A tyrosine on a β-strand offers its hydroxyl group in the midst of a largely hydrophobic site, with charged side chains around the rim. The site belongs to a Mutator family transposase from Eubacteriales, possibly a single domain of it. All structures here are computed, and the effects on binding are estimates that no experiment has checked.

Target sequence: MQGLYARGMSVDDIKSEIDELYGIDISPSMISKITDKVMDTAAAWQNRSLDEIYPIVYMDAIHFKVREEHRIVSKAAYICMALDVKGRKDILGIWIGGAEGAKYWLSVCNDLKNRGVKDILIACMNGLKGLPQAIKAVFPEVNIQNCIIHQIRNSMKYIPSKNIKAFMKDLKNVYKAVNETMAVQALEVLETTWGDKYPVAVQLWKNNWEIYPLILIFHQK

Starting minibinder, 65 residues: NLEEDILEIEVTILAQVLQKRYDKADEEQRKKIRKLVEKYAAEMKSAGKGFAAFNKLYKEAVENQ

Here is the predicted structure of the unmutated complex.
């Protein structure tokens, strides 16, 4: 078994991603045990039966490089999290694999199926190569969309902590707008207010406008 | 409260997804969707939340059966 995965930095990255995006606190030692399957308890957890239906599943990958003997090898931590029918958040699994995402995403989706999952209603992901094809092959009824919480969190990376509250107040007018016209107007205000200081944060919303769930809401009859 | 706002958006989209599946489903699949809609509506009512997004589907799938 490949016992080498990312050093403490990569474990900290996985922990931060889970906590920041999903509000679940998991210890670095538990992440290591799950990914290595070193202990019977960690293996049992990673292979445990799951629910038949998950309303929303969030899928993400953290890429990193490790030194293996005399070379640097690219790896990824594949993370699958869910919101169940009772509204509870849970980690469905954490896998370590090669950086070629399409191969590993199919094995992740098959793992979920083998553990009892029969349907996923909404799968949220942002820019994960190979995942849309893999998840549709295993769960053909799935609705795939960009994760709005990822987009919000990515915007915040460009904002100093002292300005986060003010920026988020203006951003809320965009994603909580009652219709598309108001959302576009709020985006224009966001750009006027923050576009000179934080152009990347504002541009993220402008560049990805047509693929966000907000457009689906606004275009319903 | 960001998490509450995101949940509201996701629930609205979930209702749209379930509606589309219900419209295309045969009777066996409609029974499964009906049970899911009943369970999810019960969880929303017990949490004190009235999400209008489910009203049409709930009436069509649950009440009109």
């Amino acid at each position: 078994m490949q016992g080498l995965y990312a050093r403490g930095m990569s474990v900290d990255d996985i922990k931060s991603e889970i906590d920041e995006l999903y509000g679940i606190d998991i210890s670095p030692s538990m992440i290591s045990k799950i990914t290595d399957k070193v202990m019977d308890t960690a293996a049992a957890w990673q292979n445990r039966s799951l629910d038949e239906i998950y309303p929303i599943v969030y899928m993400d990958a953290i890429h990193f490089k490790v030194r293996e003997e005399h070379r640097i090898v690219s790896k990824a931590a594949y993370i699958c999290m869910a919101l169940d029918v009772k509204g509870r958040k849970d980690i469905l699994g954490i896998w370590i694999g090669g950086a070629e995402g399409a191969k590993y995403w199919l094995s992740v989706c098959n793992d979920l199926k083998n553990r009892g999952v029969k349907d996923i209603l909404i799968a949220c992901m942002n820019g994960l190569k190979g995942l849309p094809q893999a998840i549709k092959a295993v769960f053909p009824e799935v609705n795939i969309q960009n994760c709005i919480i990822h987009q919000i969190r990515n915007s915040m990376k460009y904002i100093p902590s002292k300005n986060i509250k003010a920026f988020m107040k203006d951003l809320k007018n965009v994603y909580k707008a009652v219709n598309e016209t108001m959302a576009v107007q709020a985006l224009e205000v966001l750009e006027t207010t923050w576009g000179d200081k934080y152009p990347v944060a504002v541009q993220l919303w402008k560049n990805n406008w047509e693929i966000y769930p907000l457009i689906l809401i606004f275009h319903q009859k | 409260n960001l998490e509450e706002d995101i949940l509201e958006i996701e629930v609205t989209i979930l209702a749209q997804v379930l509606q589309k599946r219900y419209d295309k489903a045969d009777e066996e699949q409609r029974k499964k969707i009906r049970k899911l809609v009943e369970k999810y509506a019960a969880e929303m009512k017990s949490a004190g939340k009235g999400f209008a997004a489910f009203n049409k589907l709930y009436k069509e799938a649950v009440e009109n059966q």

The binder lays its first helix across the site, with Glu10 hydrogen-bonded to the target's tyrosine, Tyr58, and its second helix alongside. Each variant is made from the running best, initially this starting design, and compared with it.

## Variant 1: p.Val37Ile

Binder Val37, in the second helix, has no lasting contact with the target. Enlarging it to isoleucine leaves the prediction essentially unchanged, and the mutation is not kept. Isoleucine also stays clear of the target, which probably explains the indifference.

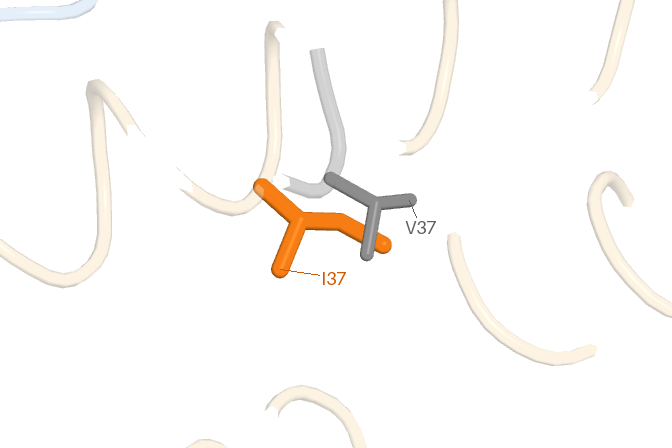
The p.Val37Ile mutation, with the old side chain gray and the new one orange; target residues, blue in close-ups, are too distant to appear. In every panel, a dashed line is a polar contact in that particular model; only those that persist from model to model count as bonds in the text.

## Variant 2: p.Leu36Lys

Lysine replaces the neighboring Leu36, which grazes target Ile53, Val85 and Leu121. The modelled interaction gets much weaker, and leucine stays. The binder can no longer be placed reliably, plausibly because a charge is costly to bury against these nonpolar residues.

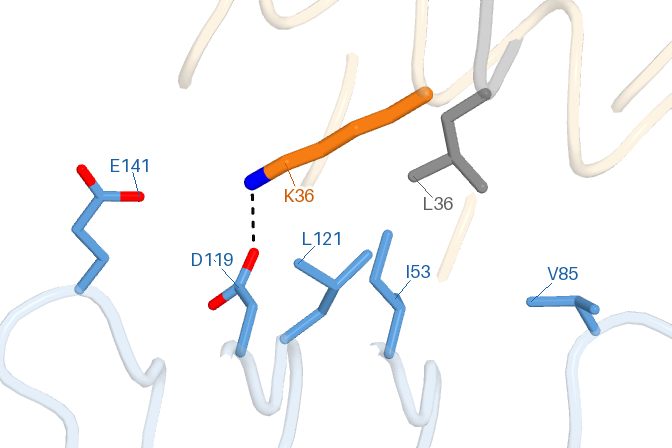
The p.Leu36Lys mutation beside target Ile53, Val85 and Leu121.

## Variant 3: p.Glu10Leu

Binder Glu10, which rests against target Ile56 while hydrogen-bonding to Tyr58, becomes leucine. This variant comes out behind in the prediction and is dropped. No dependable binding arrangement emerges. Leucine cannot accept a hydrogen bond, so it may leave the tyrosine hydroxyl without a partner.

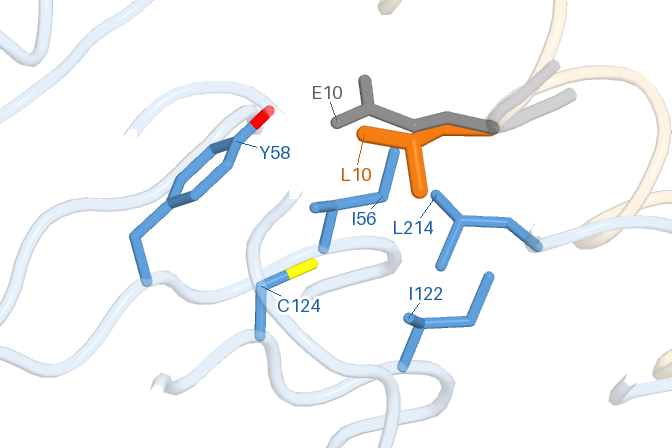
The p.Glu10Leu mutation with target Ile56, Tyr58 and Ile122.

## Variant 4: p.Arg21Lys

In the first helix, Arg21 forms a salt bridge with target Asp119, hydrogen-bonds to the backbone of Ile120 and Glu141, and lies against Leu121 and Glu141. With lysine instead, predicted binding is about the same, and arginine is retained.

Lysine preserves only the Glu141 backbone bond. Elsewhere, binder Glu10 gains a salt bridge to target Lys89, while binder Asp5 loses one to Lys176. Gains and losses may roughly cancel.

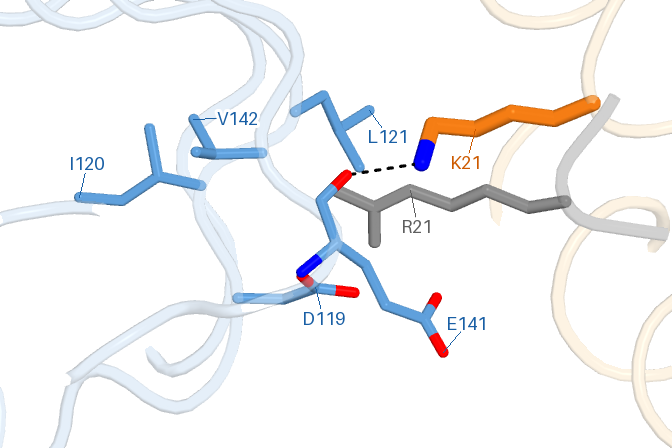
The p.Arg21Lys mutation near target Asp119, Ile120 and Glu141.

## Variant 5: p.Met44Phe

Met44, in the loop after the binder's second helix, makes no persistent target contact. Phenylalanine here strengthens the modelled interaction, and this variant becomes the running best. The ring meets target Gly87, and binder Leu36 settles against Ile53, although binder Arg21 loses its bond to Ile120. Glycine leaves the backbone exposed, which may suit a flat ring.

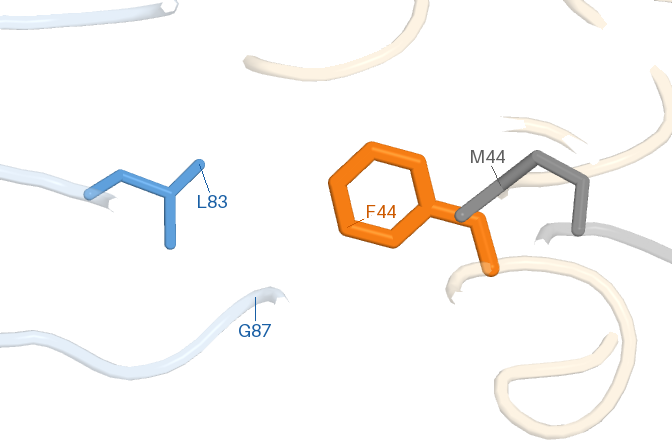
The p.Met44Phe mutation beside target Leu83 and Gly87.

## Variant 6: p.Gln16Leu

Leucine replaces first-helix Gln16, which now touches target Ile217 and Gln220. By the model, the variant is less likely to bind, and it is set aside. Leucine keeps Ile217 but loses Gln220, and binder Phe44 leaves target Gly87. A polar amide may be a better neighbor for the target's glutamine.

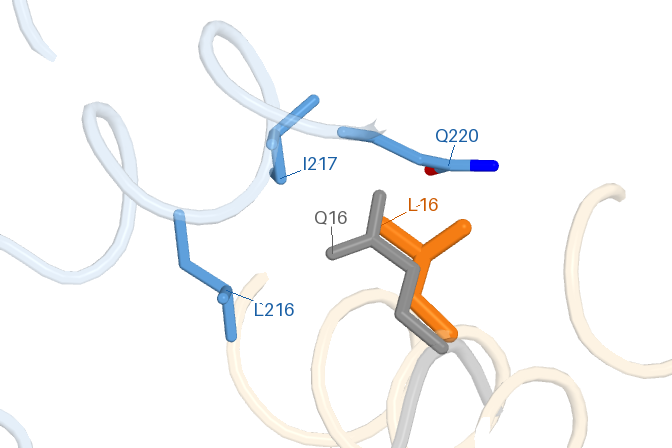
The p.Gln16Leu mutation with target Leu216, Ile217 and Gln220.

## Variant 7: p.Arg21Tyr

In the running best, Arg21 forms salt bridges with both Asp119 and Glu141 of the target. Substituting tyrosine puts the design far behind in the prediction, so arginine remains. The model finds no convincing placement. Since lysine is tolerated, this acidic edge seems to prefer a flexible, positive side chain to a neutral ring.

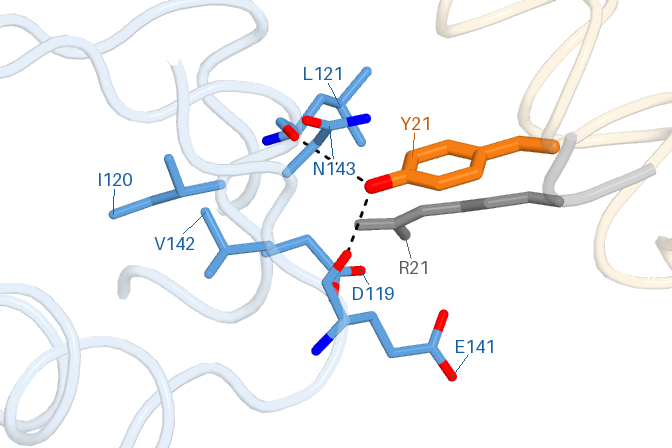
The p.Arg21Tyr mutation near target Asp119, Leu121 and Glu141.

## Variant 8: p.Gln16Thr

Threonine offers a shorter polar side chain where binder Gln16 meets target Ile217 and Gln220. The modelled interaction weakens, and glutamine stays. Threonine only brushes Gln220, while binder Asp5 and Ile13 lose their packing against target Tyr175 and Gln145, respectively. Together with the leucine result, this suggests that both reach and polarity matter.

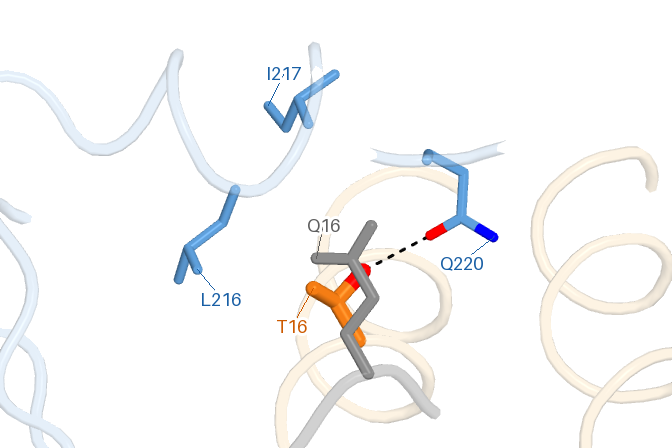
The p.Gln16Thr mutation with target Leu216, Ile217 and Gln220.

## Variant 9: p.Leu14Asp

Leu14, midway along the first helix, nestles among target Pro55, Leu121 and Ile122. With aspartate there, the design is much less likely to bind, by the model, and is discarded. Its position on the target becomes uncertain. The probable cause is a carboxylate shedding water to enter a hydrophobic patch that offers no countercharge.

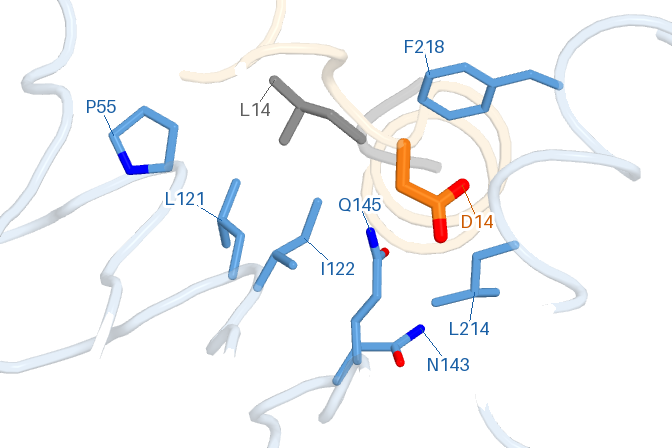
The p.Leu14Asp mutation among target Pro55, Leu121 and Ile122.

## Variant 10: p.Lys39Phe

Second-helix Lys39, which leans on target Val85, becomes phenylalanine. The prediction places this variant behind the running best, which stands. The ring touches both Val85 and Lys86, but binder Glu43 loses its contact with Lys86, and binder Arg21 its salt bridge to Glu141. The added packing may not repay those losses.

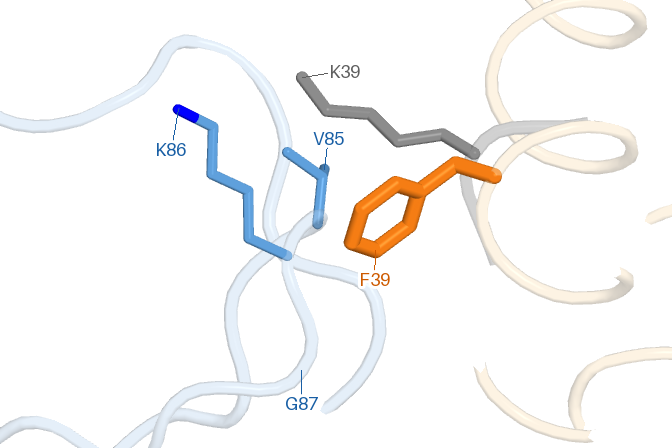
The p.Lys39Phe mutation beside target Val85, Lys86 and Gly87.

## Variant 11: p.Leu36Ser

Binder Leu36, now resting on target Ile53, is shortened to serine. Predicted binding gets weaker, and the mutation is rejected. Serine holds no regular contact with the target. As with lysine, the likely cost is the loss of a nonpolar partner for Ile53, though a small neutral residue appears easier to accommodate.

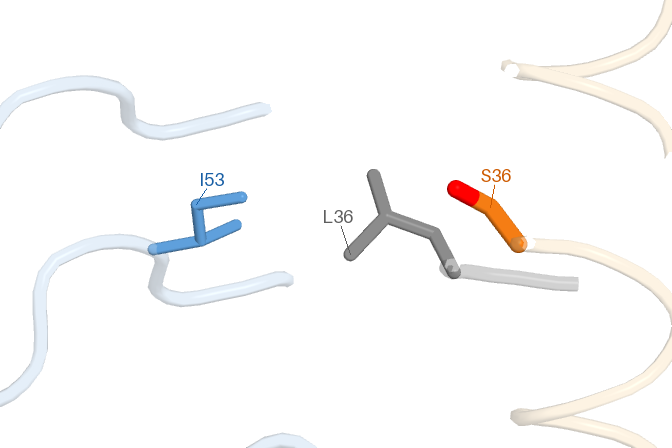
The p.Leu36Ser mutation next to target Ile53.

## Variant 12: p.Asp5Met

Early in the first helix, Asp5 forms salt bridges with target Lys172 and Lys176 and hydrogen-bonds to Tyr175. Methionine in its place comes out behind in the prediction and is not adopted. It touches target Met168 instead, a nonpolar contact that apparently cannot replace charge pairing with the lysines.

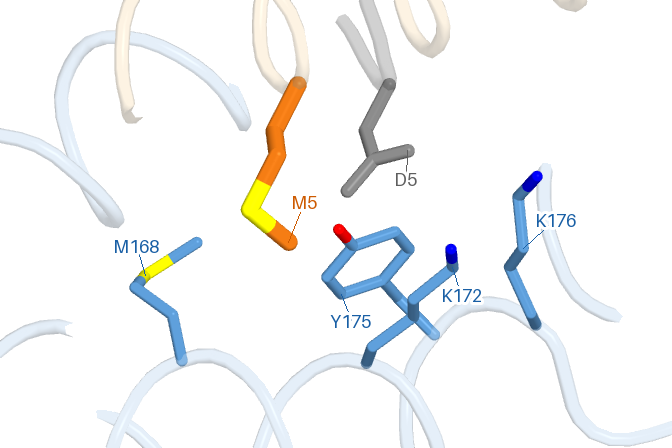
The p.Asp5Met mutation with target Met168, Lys172, Tyr175 and Lys176.

## Variant 13: p.Asn1Glu

Glutamate replaces the binder's N-terminal Asn1, which has no stable partner on the target. The modelled interaction gets weaker, so asparagine is kept. Glutamate finds no partner either, while binder Ile13 loses target Gln145 and binder Phe44 loses Gly87. Local contacts do not explain these distant changes.

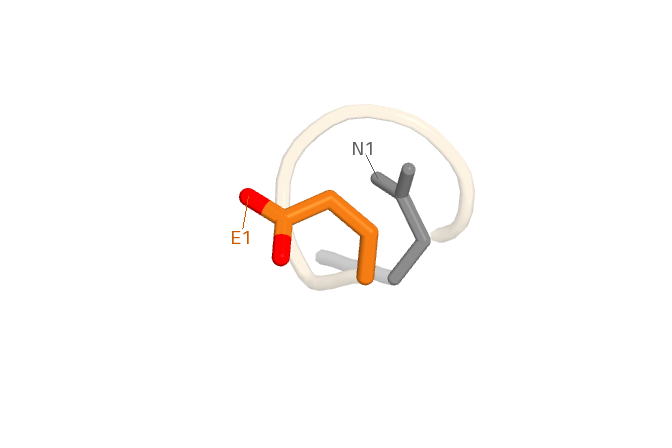
The p.Asn1Glu mutation, with no target residue close enough to draw.

## Variant 14: p.Ile13Leu

First-helix Ile13 contacts target Ile122, Gln145, Pro213 and Ile217. Its isomer leucine makes the design more likely to bind, by the model, and joins Phe44 in the running best. Leucine retains only Ile122 and Gln145, and Phe44 parts from target Gly87, so the contacts do not account for the gain. Leucine's greater preference for helices may contribute.

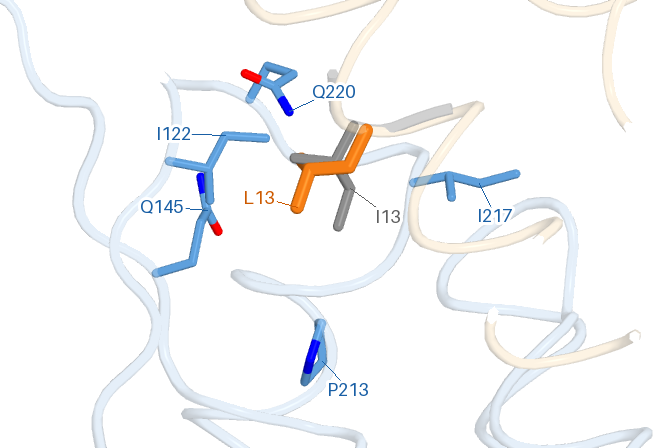
The p.Ile13Leu mutation among target Ile122, Gln145, Pro213 and Ile217.

## Variant 15: p.Asp5Glu

Binder Asp5, engaged with target Lys172, Tyr175 and Lys176, is lengthened to glutamate. The prediction is about level, and aspartate stays. Glutamate keeps both salt bridges and reaches Met168 but gives up Tyr175, while binder Leu2 and Leu13 lose packing. Set beside the methionine result, this suggests that charge matters more than length.

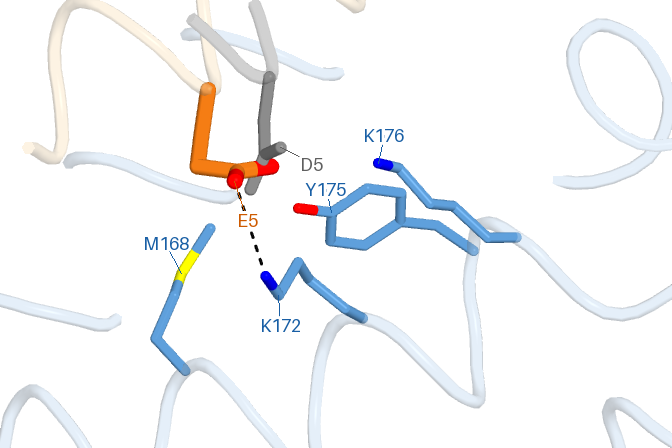
The p.Asp5Glu mutation with target Met168, Lys172, Tyr175 and Lys176.

## Variant 16: p.Val17Met

Methionine replaces first-helix Val17, which sits against target Ile122 and Asn143. The variant falls behind in the prediction and is dropped. Methionine touches the same residues, and binder Ile9 gains target Ile149, so the contacts give no clear reason. Confining a longer, flexible chain may carry a cost.

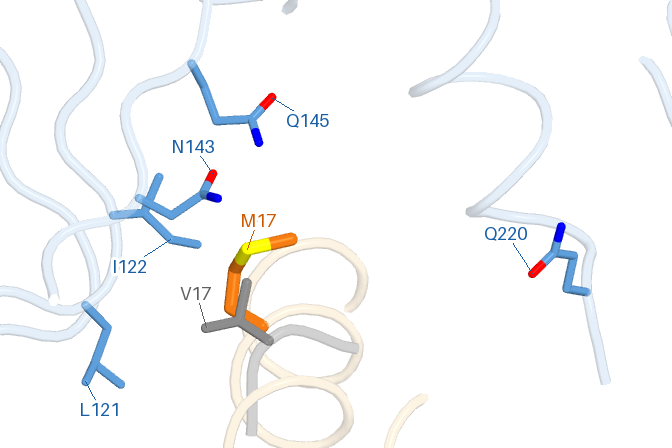
The p.Val17Met mutation near target Leu121, Ile122 and Asn143.

## Variant 17: p.Phe51Tyr

Phe51, in the binder's third helix, has no sustained contact with the target. Adding a hydroxyl to make tyrosine strengthens the modelled interaction, and the mutation enters the running best.

Tyr51 also stays off the target, but the binder shifts. Its Ile6, Leu7 and Glu43 gain contacts with target Ile148, Gly87 and Val85, respectively, while its Asp5 releases Tyr175 and its Arg21 releases Leu121. The benefit is presumably indirect, perhaps arising from how the helices sit together.

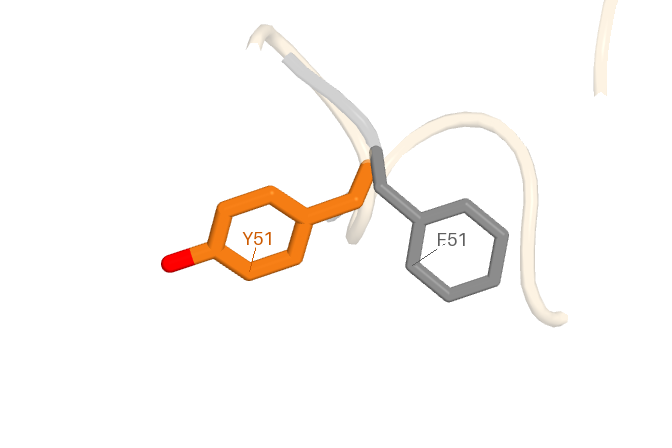
The p.Phe51Tyr mutation, with no target residue near enough to show.

## Variant 18: p.Gln65Asn

The binder's C-terminal Gln65, which lacks a consistent target contact, is shortened to asparagine. This variant comes out ahead in the prediction and becomes the running best. Asn65 likewise has no target partner, and binder Ile6 loses target Ile148, leaving the improvement unexplained.

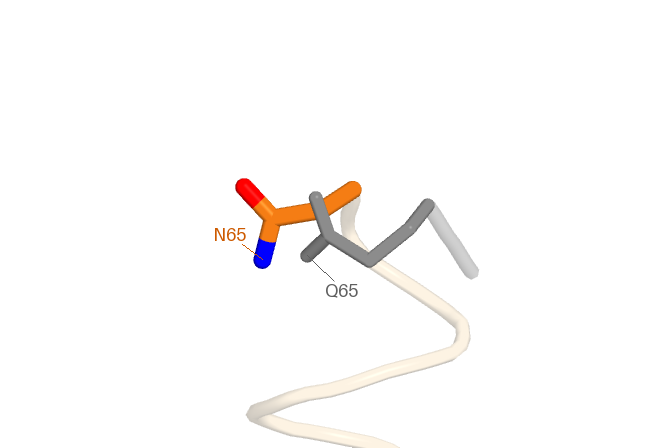
The p.Gln65Asn mutation, with no target residue within drawing range.

## The resulting design

The overall best carries p.Ile13Leu, p.Met44Phe, p.Phe51Tyr and p.Gln65Asn. It comes out far ahead of the start in the prediction, with a confidently modelled interface.

Final sequence: NLEEDILEIEVTLLAQVLQKRYDKADEEQRKKIRKLVEKYAAEFKSAGKGYAAFNKLYKEAVENN

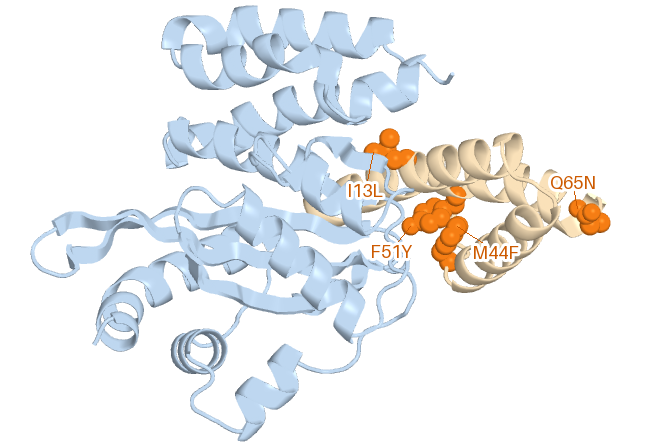
The final complex, with the target pale blue, the binder pale orange and the mutated side chains as orange spheres.

## What the target favors

The predictions favor a helix with a nonpolar center and charged ends. Binder Leu14 covers target Pro55, Leu121 and Ile122, and Leu13 and the compact Val17 also meet Ile122. Nearby, binder Glu10 supplies a hydrogen-bond acceptor for Tyr58. At one end, an acidic residue at position 5 pairs with target Lys172 and Lys176. At the other, arginine or lysine at position 21 faces target Asp119 and Glu141. Alongside, the binder's hydrophobic Leu36 covers target Ile53, and its Tyr40 and Phe44 gather around Val85.

The predictions most strongly disfavor aspartate at binder position 14, lysine at 36 and tyrosine at 21. They also argue against nonpolar replacements for the acids at 5 and 10, serine at 36, bulkier residues at 17 and 39, leucine or threonine for Gln16, and glutamate at position 1. Tyr51 and Asn65 are favored without steadily touching the target, so added contact alone is a poor guide to predicted binding.